# Side-chain replacements in a minibinder for an NlpC/P60 domain

The target is an NlpC/P60 domain-containing protein from Alphaproteobacteria.

Target sequence: MAGTCIAGRARAWIGTPYRHQASCRGAGTDCLGLLRGIWRELYGAEPQEIPAYTPDWSEPQGEELLWRAARRHLIEKPPAEMAPGDVLLFRMREGGVAKHLGIVGRAAPAPSFIHAYSGHGVLENALSAPWRRRIAACFAFPPVGG

Starting binder sequence: MLEEVKKLIDDSFEEYKEALEESKEAAERVRERLRRKLAKVLSEEQLEKFDENFVSIMMFEEEAKDISLRDLEEIFQ

Folding the sequences together gives this model.
């Protein structure tokens, strides 16, 4: 129930235009903003501990800041155990920092994920072999009301 | 055959990005032109995979700084 509900919530964002550091369904979001929006829908408010990313991404720190933040707020799991509604963290370039996010739509058959991409907004893509090779980590949202 | 597919995609990428900034209609015209060029080297089944994976192909080209032959093999096989 929770995972398929989360995937459904992510799909409601499809068509939202891309906007750096925004998190507003229908008006603008980036990939972290999509995750933050779903968090608000599930838990009623953002926890103060999901960091707002600073506008100074141009200062590389060589650290996995997004991965560390995800570990603080989400439950890391093996990517092979991904399920609908899980959060995927992608590394788009070998040697780069993992900084692209998506939400699993379908796990199998025909796996898919929902994400935000510059120039295209929020969309659902097939989780094809090239995408699967880029998965760095997978996380589940914590249970709602336990 | 995949090297020719890669060349066609690489050659179209900047035009696609510029068109997308202008309008979705302009971007679609670039995509259709690329599709017609690919039809000379891809089967109908492979063209269907191009249609299904077009946005991912453009994303890999941009985000990874270059779509690889391995990416293309996995998409079109």
């Amino acid at each position: 129930m929770a995972g398929t509900c989360i995937a459904g919530r992510a799909r409601a964002w499809i068509g939202t235009p891309y906007r750096h550091q925004a998190s507003c369904r229908g008006a603008g979001t980036d990939c972290l903003g999509l995750l933050r929006g779903i968090w608000r829908e599930l838990y009623g408010a953002e926890p103060q501990e999901i960091p707002a990313y600073t506008p100074d991404w141009s200062e590389p720190q060589g650290e996995e800041l997004l991965w560390r933040a995800a570990r603080r707020h989400l439950i890391e799991k093996p990517p092979a155990e991904m399920a609908p509604g899980d959060v995927l963290l992608f590394r788009m370039r070998e040697g780069g920092v993992a900084k692209h996010l998506g939400i699993v739509g379908r796990a199998a058959p025909a796996p898919s994920f929902i994400h935000a991409y510059s120039g295209h907004g929020v969309l659902e893509n097939a989780l094809s072999a090239p995408w699967r090779r880029r998965i760095a980590a997978c996380f589940a949202f914590p249970p709602v009301g336990g | 055959m995949l090297e020719e597919v890669k060349k066609l995609i690489d050659d179209s990428f900047e035009e696609y990005k510029e068109a997308l900034e202008e309008s979705k209609e302009a971007a679609e015209r670039v995509r259709e032109r690329l599709r017609r060029k690919l039809a000379k080297v891809l089967s109908e089944e492979q063209l269907e995979k191009f249609d299904e994976n077009f946005v991912s192909i453009m994303m890999f080209e941009e985000e990874a700084k270059d779509i690889s032959l391995r990416d293309l093999e996995e998409i079109f096989q």

All structures and binding outcomes here are computed predictions, and none has been tested by experiment.

## 1. S56Q/M59Y

The binder mutant S56Q/M59Y is far less likely to bind, by the model, than the starting design, which remains the template for further replacements. Both positions lie in helix 3. Q56 keeps serine's hydrogen bond to target W131 and adds one to S128. Y59 gives up methionine's contact with target H115, reaches M92, and hydrogen-bonds to H100 and Y117. Binder V55, however, loses target L123. The larger side chains may fit poorly despite their new bonds, though neither can be blamed alone.

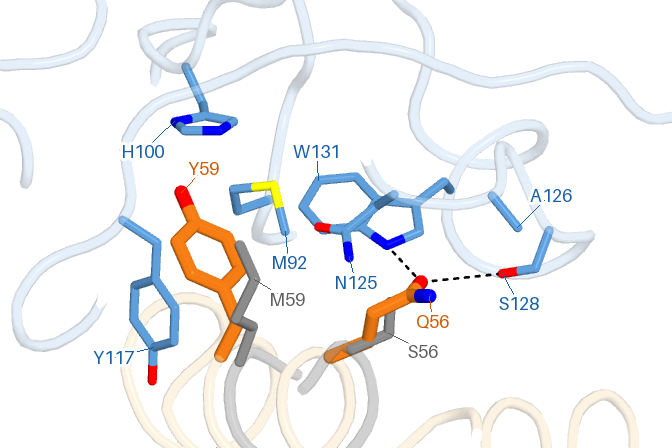
S56Q/M59Y near target H100, Y117, S128 and W131, with old side chains in gray, new ones in orange and target residues in blue. In every panel, a dashed line is a polar contact in that particular model; the description keeps to bonds found in a majority of the models.

## 2. M59L/D71N

M59L/D71N is predicted to destabilize the complex severely. L59 still lies against target Y117 and W131 but misses H115, and binder E63 loses target M92. In helix 4, neutral N71 trades aspartate's salt bridges with target R133 and R134 for a hydrogen bond to R133. The missing charge is a plausible cause, but leucine may contribute.

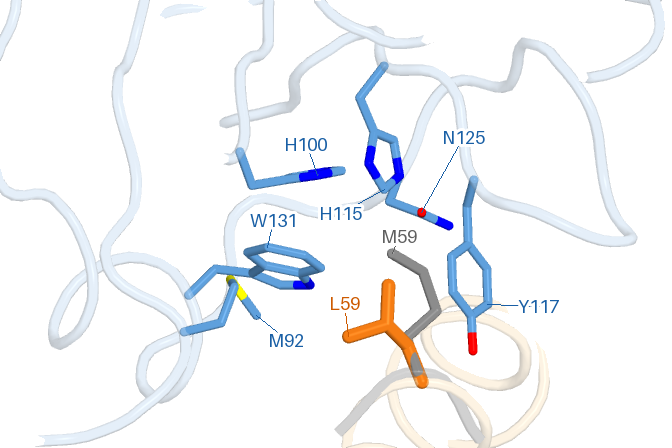
M59L beside target H115, Y117 and W131.

## 3. F60T/D71A

With F60T/D71A, modelled binding becomes much less likely. No reliable arrangement of the complex emerges, so only the old contacts are informative. Binder F60, in helix 3, nestles among target M92, P130, W131 and R134, while D71 pairs with R133 and R134. Threonine and alanine supply neither the broad nonpolar surface nor the charge, which probably explains the loss.

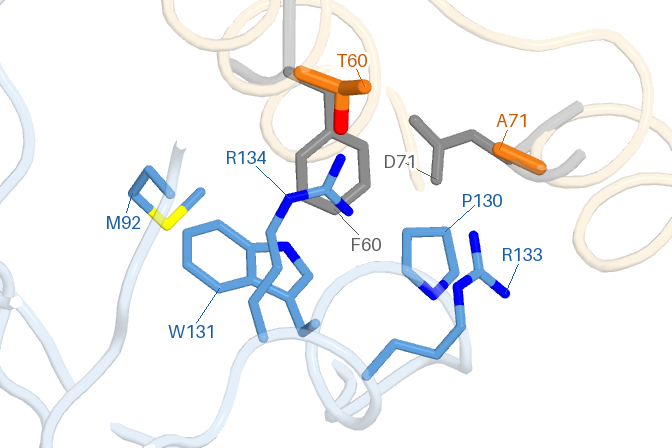
F60T/D71A near target M92, P130, W131, R133 and R134.

## 4. K40G

The model makes K40G far less likely to bind. Neither residue at this helix 2 position touches the target consistently, yet binder L20 loses target H120 and V55 loses L123. Glycine's flexibility tends to weaken helices, so the effect may act through the binder's fold.

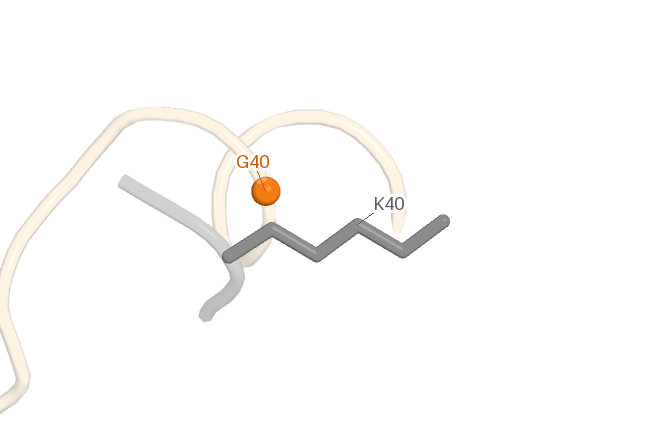
K40G, with no target residue close enough to be drawn.

## 5. E63D

E63D is predicted to destabilize the complex greatly. Binder E63, in helix 3, rests against target M92, whereas aspartate, one methylene shorter, finds no lasting partner. The binder shifts, and its V55, S56 and M59 lose their packing against target L123, W131 and Y117, respectively. Some new contacts form, but binder E62 also approaches the like-charged target E59. Since the replacement preserves charge, reach appears to matter here.

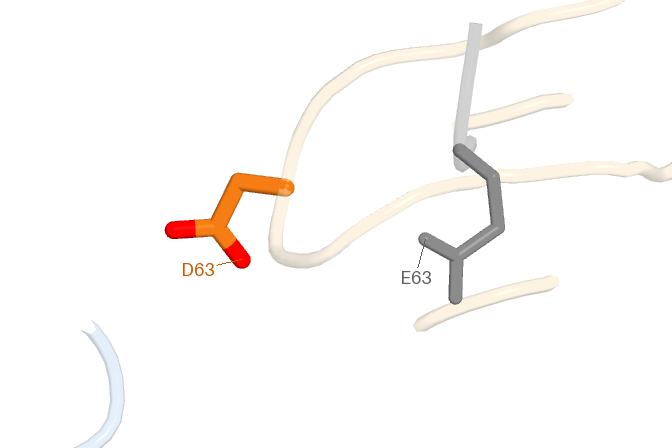
E63D, with the old binder laid onto the new pose and no target residue near enough to show.

## 6. M59I/Q77L

M59I/Q77L is predicted to stabilize the complex and becomes the template. I59 retains target Y117 and W131 while giving up H115. Position 77, at the binder's C-terminus, has no persistent target contact before or after. Binder E63 takes over from E62 in hydrogen-bonding to Y117, and binder K65 is no longer close to the like-charged target R93. Compact, branched isoleucine may suit the aromatic surface, although its effect cannot be separated from that of Q77L.

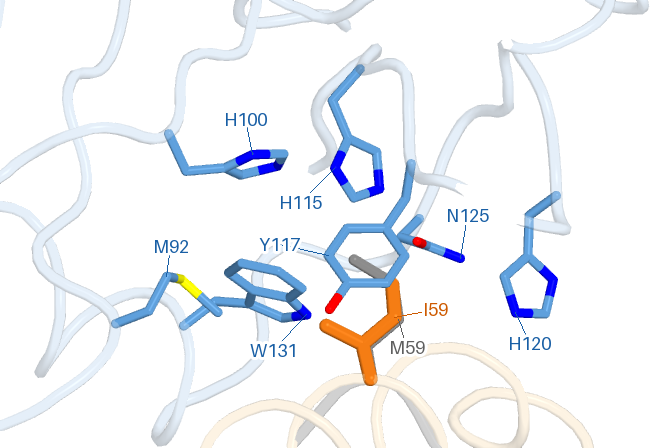
M59I beside target H115, Y117 and W131.

## 7. I59Y

I59Y is less likely to bind than the new template, by the model. Tyrosine keeps target Y117 and W131, extends to M92 and H100, and forms hydrogen bonds to H100 and Y117. Binder Y16, V55 and M58 also gain contacts, but E63 loses both its packing and its hydrogen bond with Y117. The large ring may disturb its neighbors' fit at a cost the added contacts do not repay.

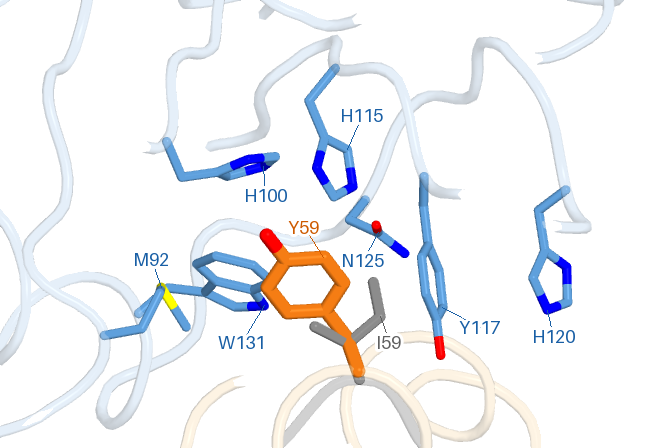
I59Y among target M92, H100, Y117 and W131.

## 8. Y16H/F60K

For Y16H/F60K, the predicted chance of binding falls sharply, and the model cannot place the binder with confidence. In the template, Y16 of helix 1 leans on target H120, and F60 covers the patch around target W131. Lysine would bring a positive charge onto that largely nonpolar patch, beside target R134. This seems the likelier problem, but Y16H is not tested separately.

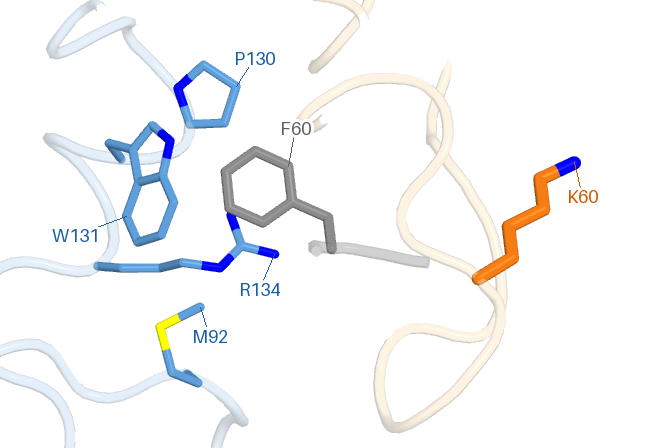
F60K near target M92, P130, W131 and R134, with the mutant laid onto the template's pose.

## 9. I59T

The model predicts that I59T destabilizes the complex. Threonine is branched like isoleucine and touches the same target residues, Y117 and W131. Binder E63 loses its hydrogen bond to Y117, while M58 and E62 gain bonds to it and Y16 gains one to target H120. A smaller side chain bearing a hydroxyl probably complements the aromatic rings less well than isoleucine's hydrocarbon.

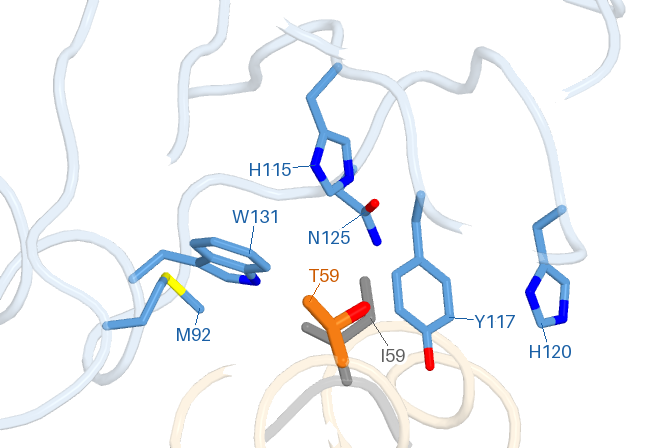
I59T beside target Y117 and W131.

## 10. Y16L/R70E

Y16L/R70E lowers the modelled likelihood of binding. In helix 4, glutamate turns the like-charge pairing of binder R70 and target R133 into a salt bridge, which looks favorable. In helix 1, however, L16 fails to hold tyrosine's contact with target H120, and binder L20 loses target G119. Those losses may outweigh the bridge, whose own value remains unknown.

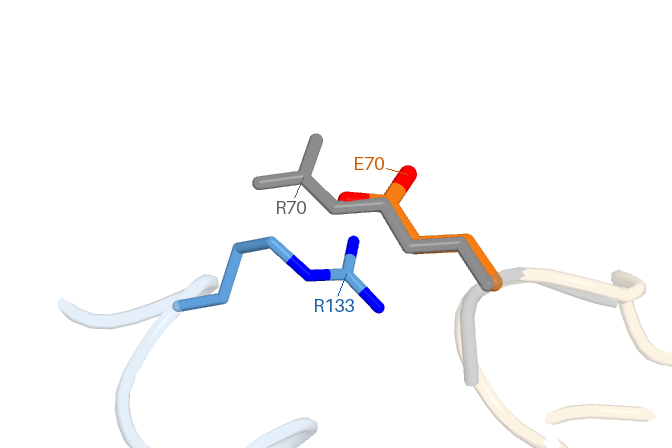
R70E beside target R133.

## 11. L20Y/R70D

The L20Y/R70D complex is predicted to be much less stable. Binder L20 lies against target G119 and H120, whereas Y20 hydrogen-bonds to the backbone of G119 and loses H120. D70 has no steady contact, so arginine's packing against target R133 disappears without a salt bridge in return. Either replacement could be responsible.

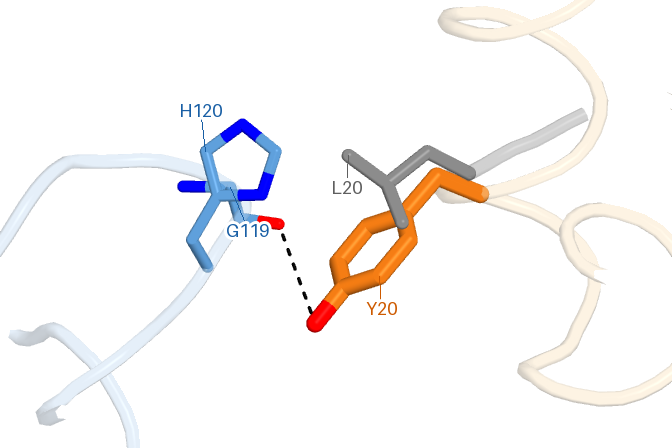
L20Y beside target G119 and H120.

## 12. L20I

L20I leaves the predicted likelihood of binding essentially unchanged, and the template keeps leucine. Isoleucine meets the same target residues, G119 and H120, suggesting that this spot accepts either branching pattern in a nonpolar side chain of this size.

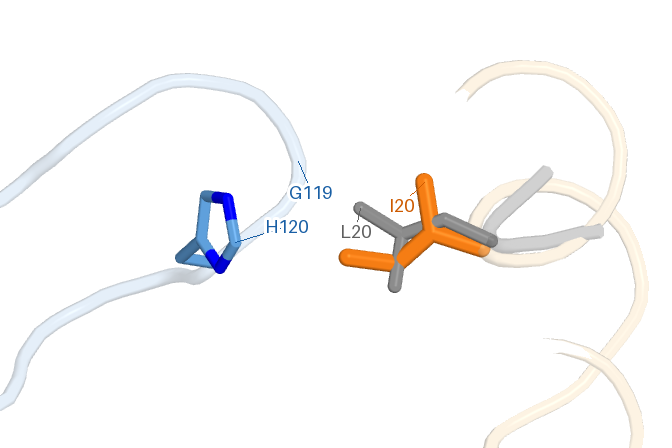
L20I beside target G119 and H120.

## 13. R70D/D71F

By the model, R70D/D71F is less likely to bind. F71 abandons the salt bridges with target R133 and R134 and settles against P130 and W131, while D70 leaves R133 to pair with R134. The binder moves, gaining helix 3 contacts with target S128 and Y117, but its Y16, L20 and I59 lose target H120, G119 and Y117, respectively. Relocating the acid and adding a ring apparently favors helix 4 packing at the expense of other contacts.

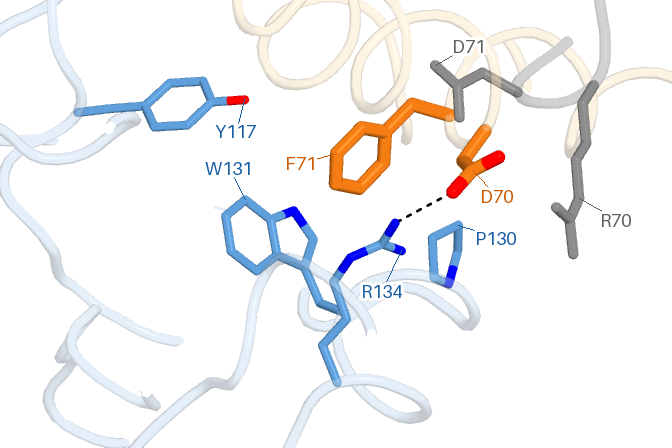
R70D/D71F near target P130, W131 and R134, with the old binder laid onto the new pose.

## 14. E62H

E62H has no appreciable effect on the predicted stability of the complex and is not carried forward. Binder E62, in helix 3, only grazes target Y117, and histidine forms a hydrogen bond to it. The bond may be worth little because water can satisfy the same polar groups.

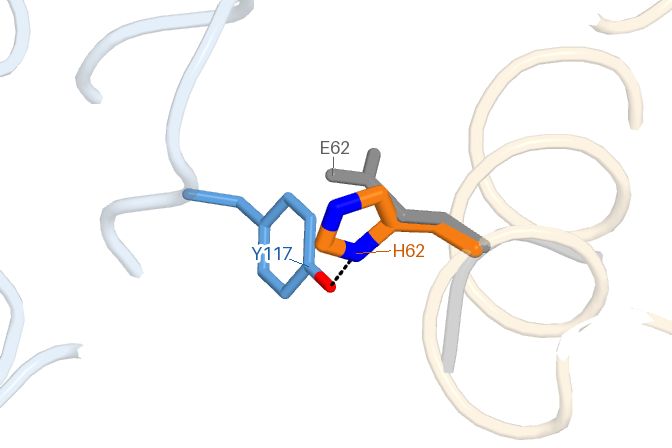
E62H beside target Y117.

## 15. E74R

E74R is predicted to destabilize the complex heavily. Binder E74, in helix 4, lies against target A129 and P130 and forms a salt bridge with R133. Arginine keeps only the A129 contact and sits near the positive target R132, while binder R70 loses its packing against R133. Charge reversal beside this basic stretch is the likely cause.

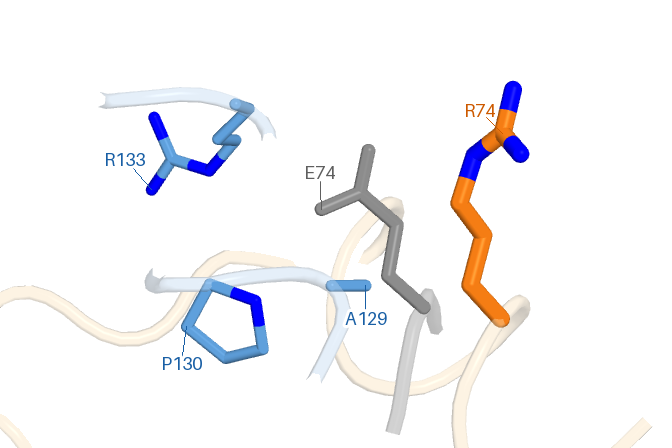
E74R near target A129, P130 and R133.

## 16. E63F/R70H

Binding is less likely for E63F/R70H, according to the model. F63 touches target M92 and Y117 as glutamate does, but cannot make its hydrogen bond to Y117, which binder E62 now supplies. H70 keeps contact with target R133 without arginine's like charge. The result is consistent with position 63 needing polarity as well as reach, though R70H may share the blame.

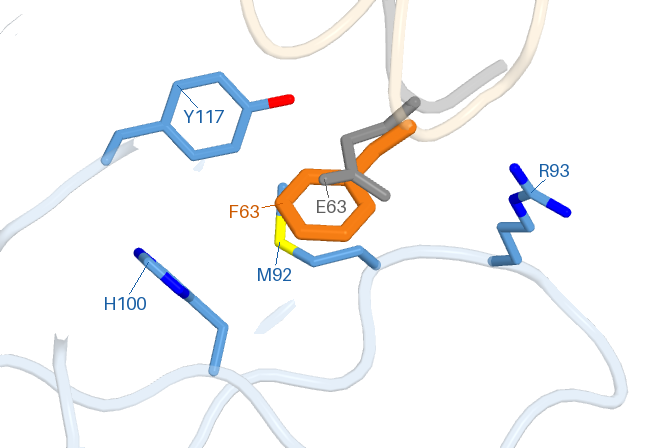
E63F near target M92, R93 and Y117.

## 17. D66E

D66E is more likely to bind, by the model, and becomes the template. Position 66 lies in the binder loop between helices 3 and 4, and neither acid contacts the target steadily. Nearby, binder E63 gains a backbone hydrogen bond with target R93. A small adjustment of the loop could be responsible, but no direct contact explains the gain.

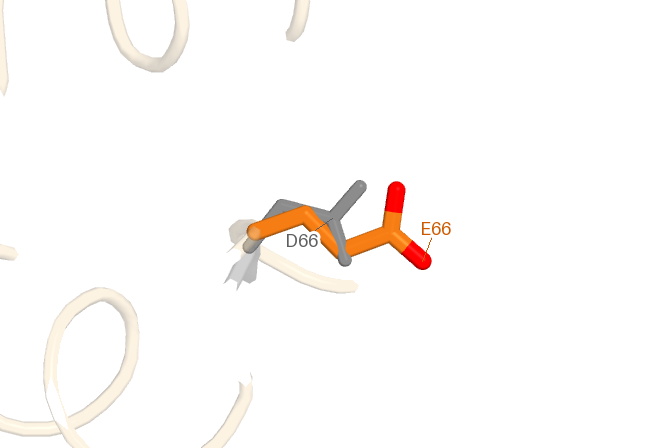
D66E, with no target residue close enough to be drawn.

## 18. N53Y/V55N

N53Y/V55N is predicted to destabilize the complex drastically, leaving no dependable bound arrangement. Both replacements fall in helix 3, where N53 only brushes target S128 and V55 sits against target H120 and L123. Asparagine may spoil valine's nonpolar contact, or tyrosine may be too bulky.

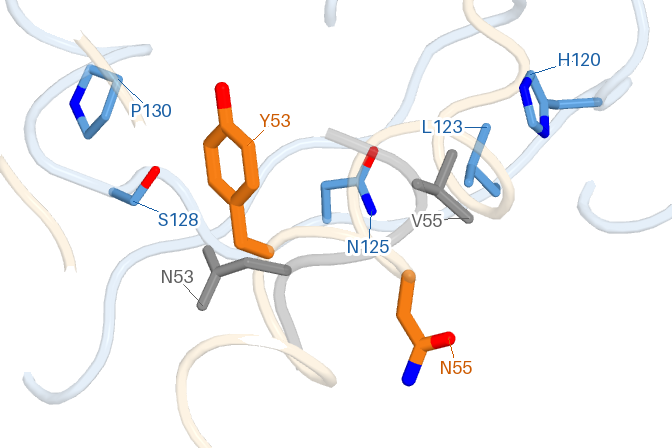
N53Y/V55N near target H120, L123 and S128, with the mutant laid onto the template's pose.

## What the target wants from a binder

The best design carries M59I/D66E/Q77L. It has a confidently modelled interface and is predicted to be far more likely to bind than the starting design.

Final binder sequence: MLEEVKKLIDDSFEEYKEALEESKEAAERVRERLRRKLAKVLSEEQLEKFDENFVSIMIFEEEAKEISLRDLEEIFL

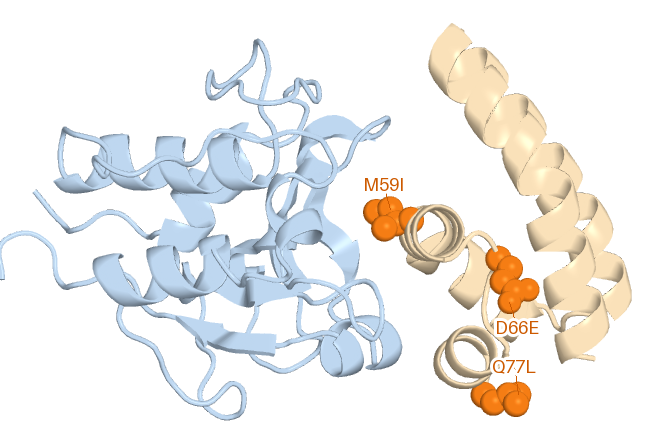
The final complex, with the target in pale blue, the binder in pale orange and the side chains of M59I/D66E/Q77L as orange spheres.

The predictions favor a nonpolar center on binder helix 3: V55 against target H120 and L123, I59 against Y117 and W131, and F60 against M92, P130, W131 and R134. Isoleucine outperforms tyrosine and threonine at 59, while the case for V55 and F60 rests on double mutants. Alongside them, S56 hydrogen-bonds to target W131. Binder position 63 favors glutamate, which in the final model reaches target M92 and Y117 and forms a salt bridge with R93.

On helix 4, the predictions favor acids facing target R133 and R134, clearly at 74 and more tentatively at 71, with I75 covering target P130. No mutant that replaces binder R70 improves, despite its like-charged neighbor, although each includes a second replacement. On helix 1, they support keeping Y16 against target H120 and leucine or isoleucine at 20, beside G119.

The modelled results argue against shortening binder E63, making position 74 positive, putting a small or charged residue at 60, or placing glycine at 40. They also caution against judging a replacement by its new hydrogen bonds, which here often accompany an equal or poorer prediction.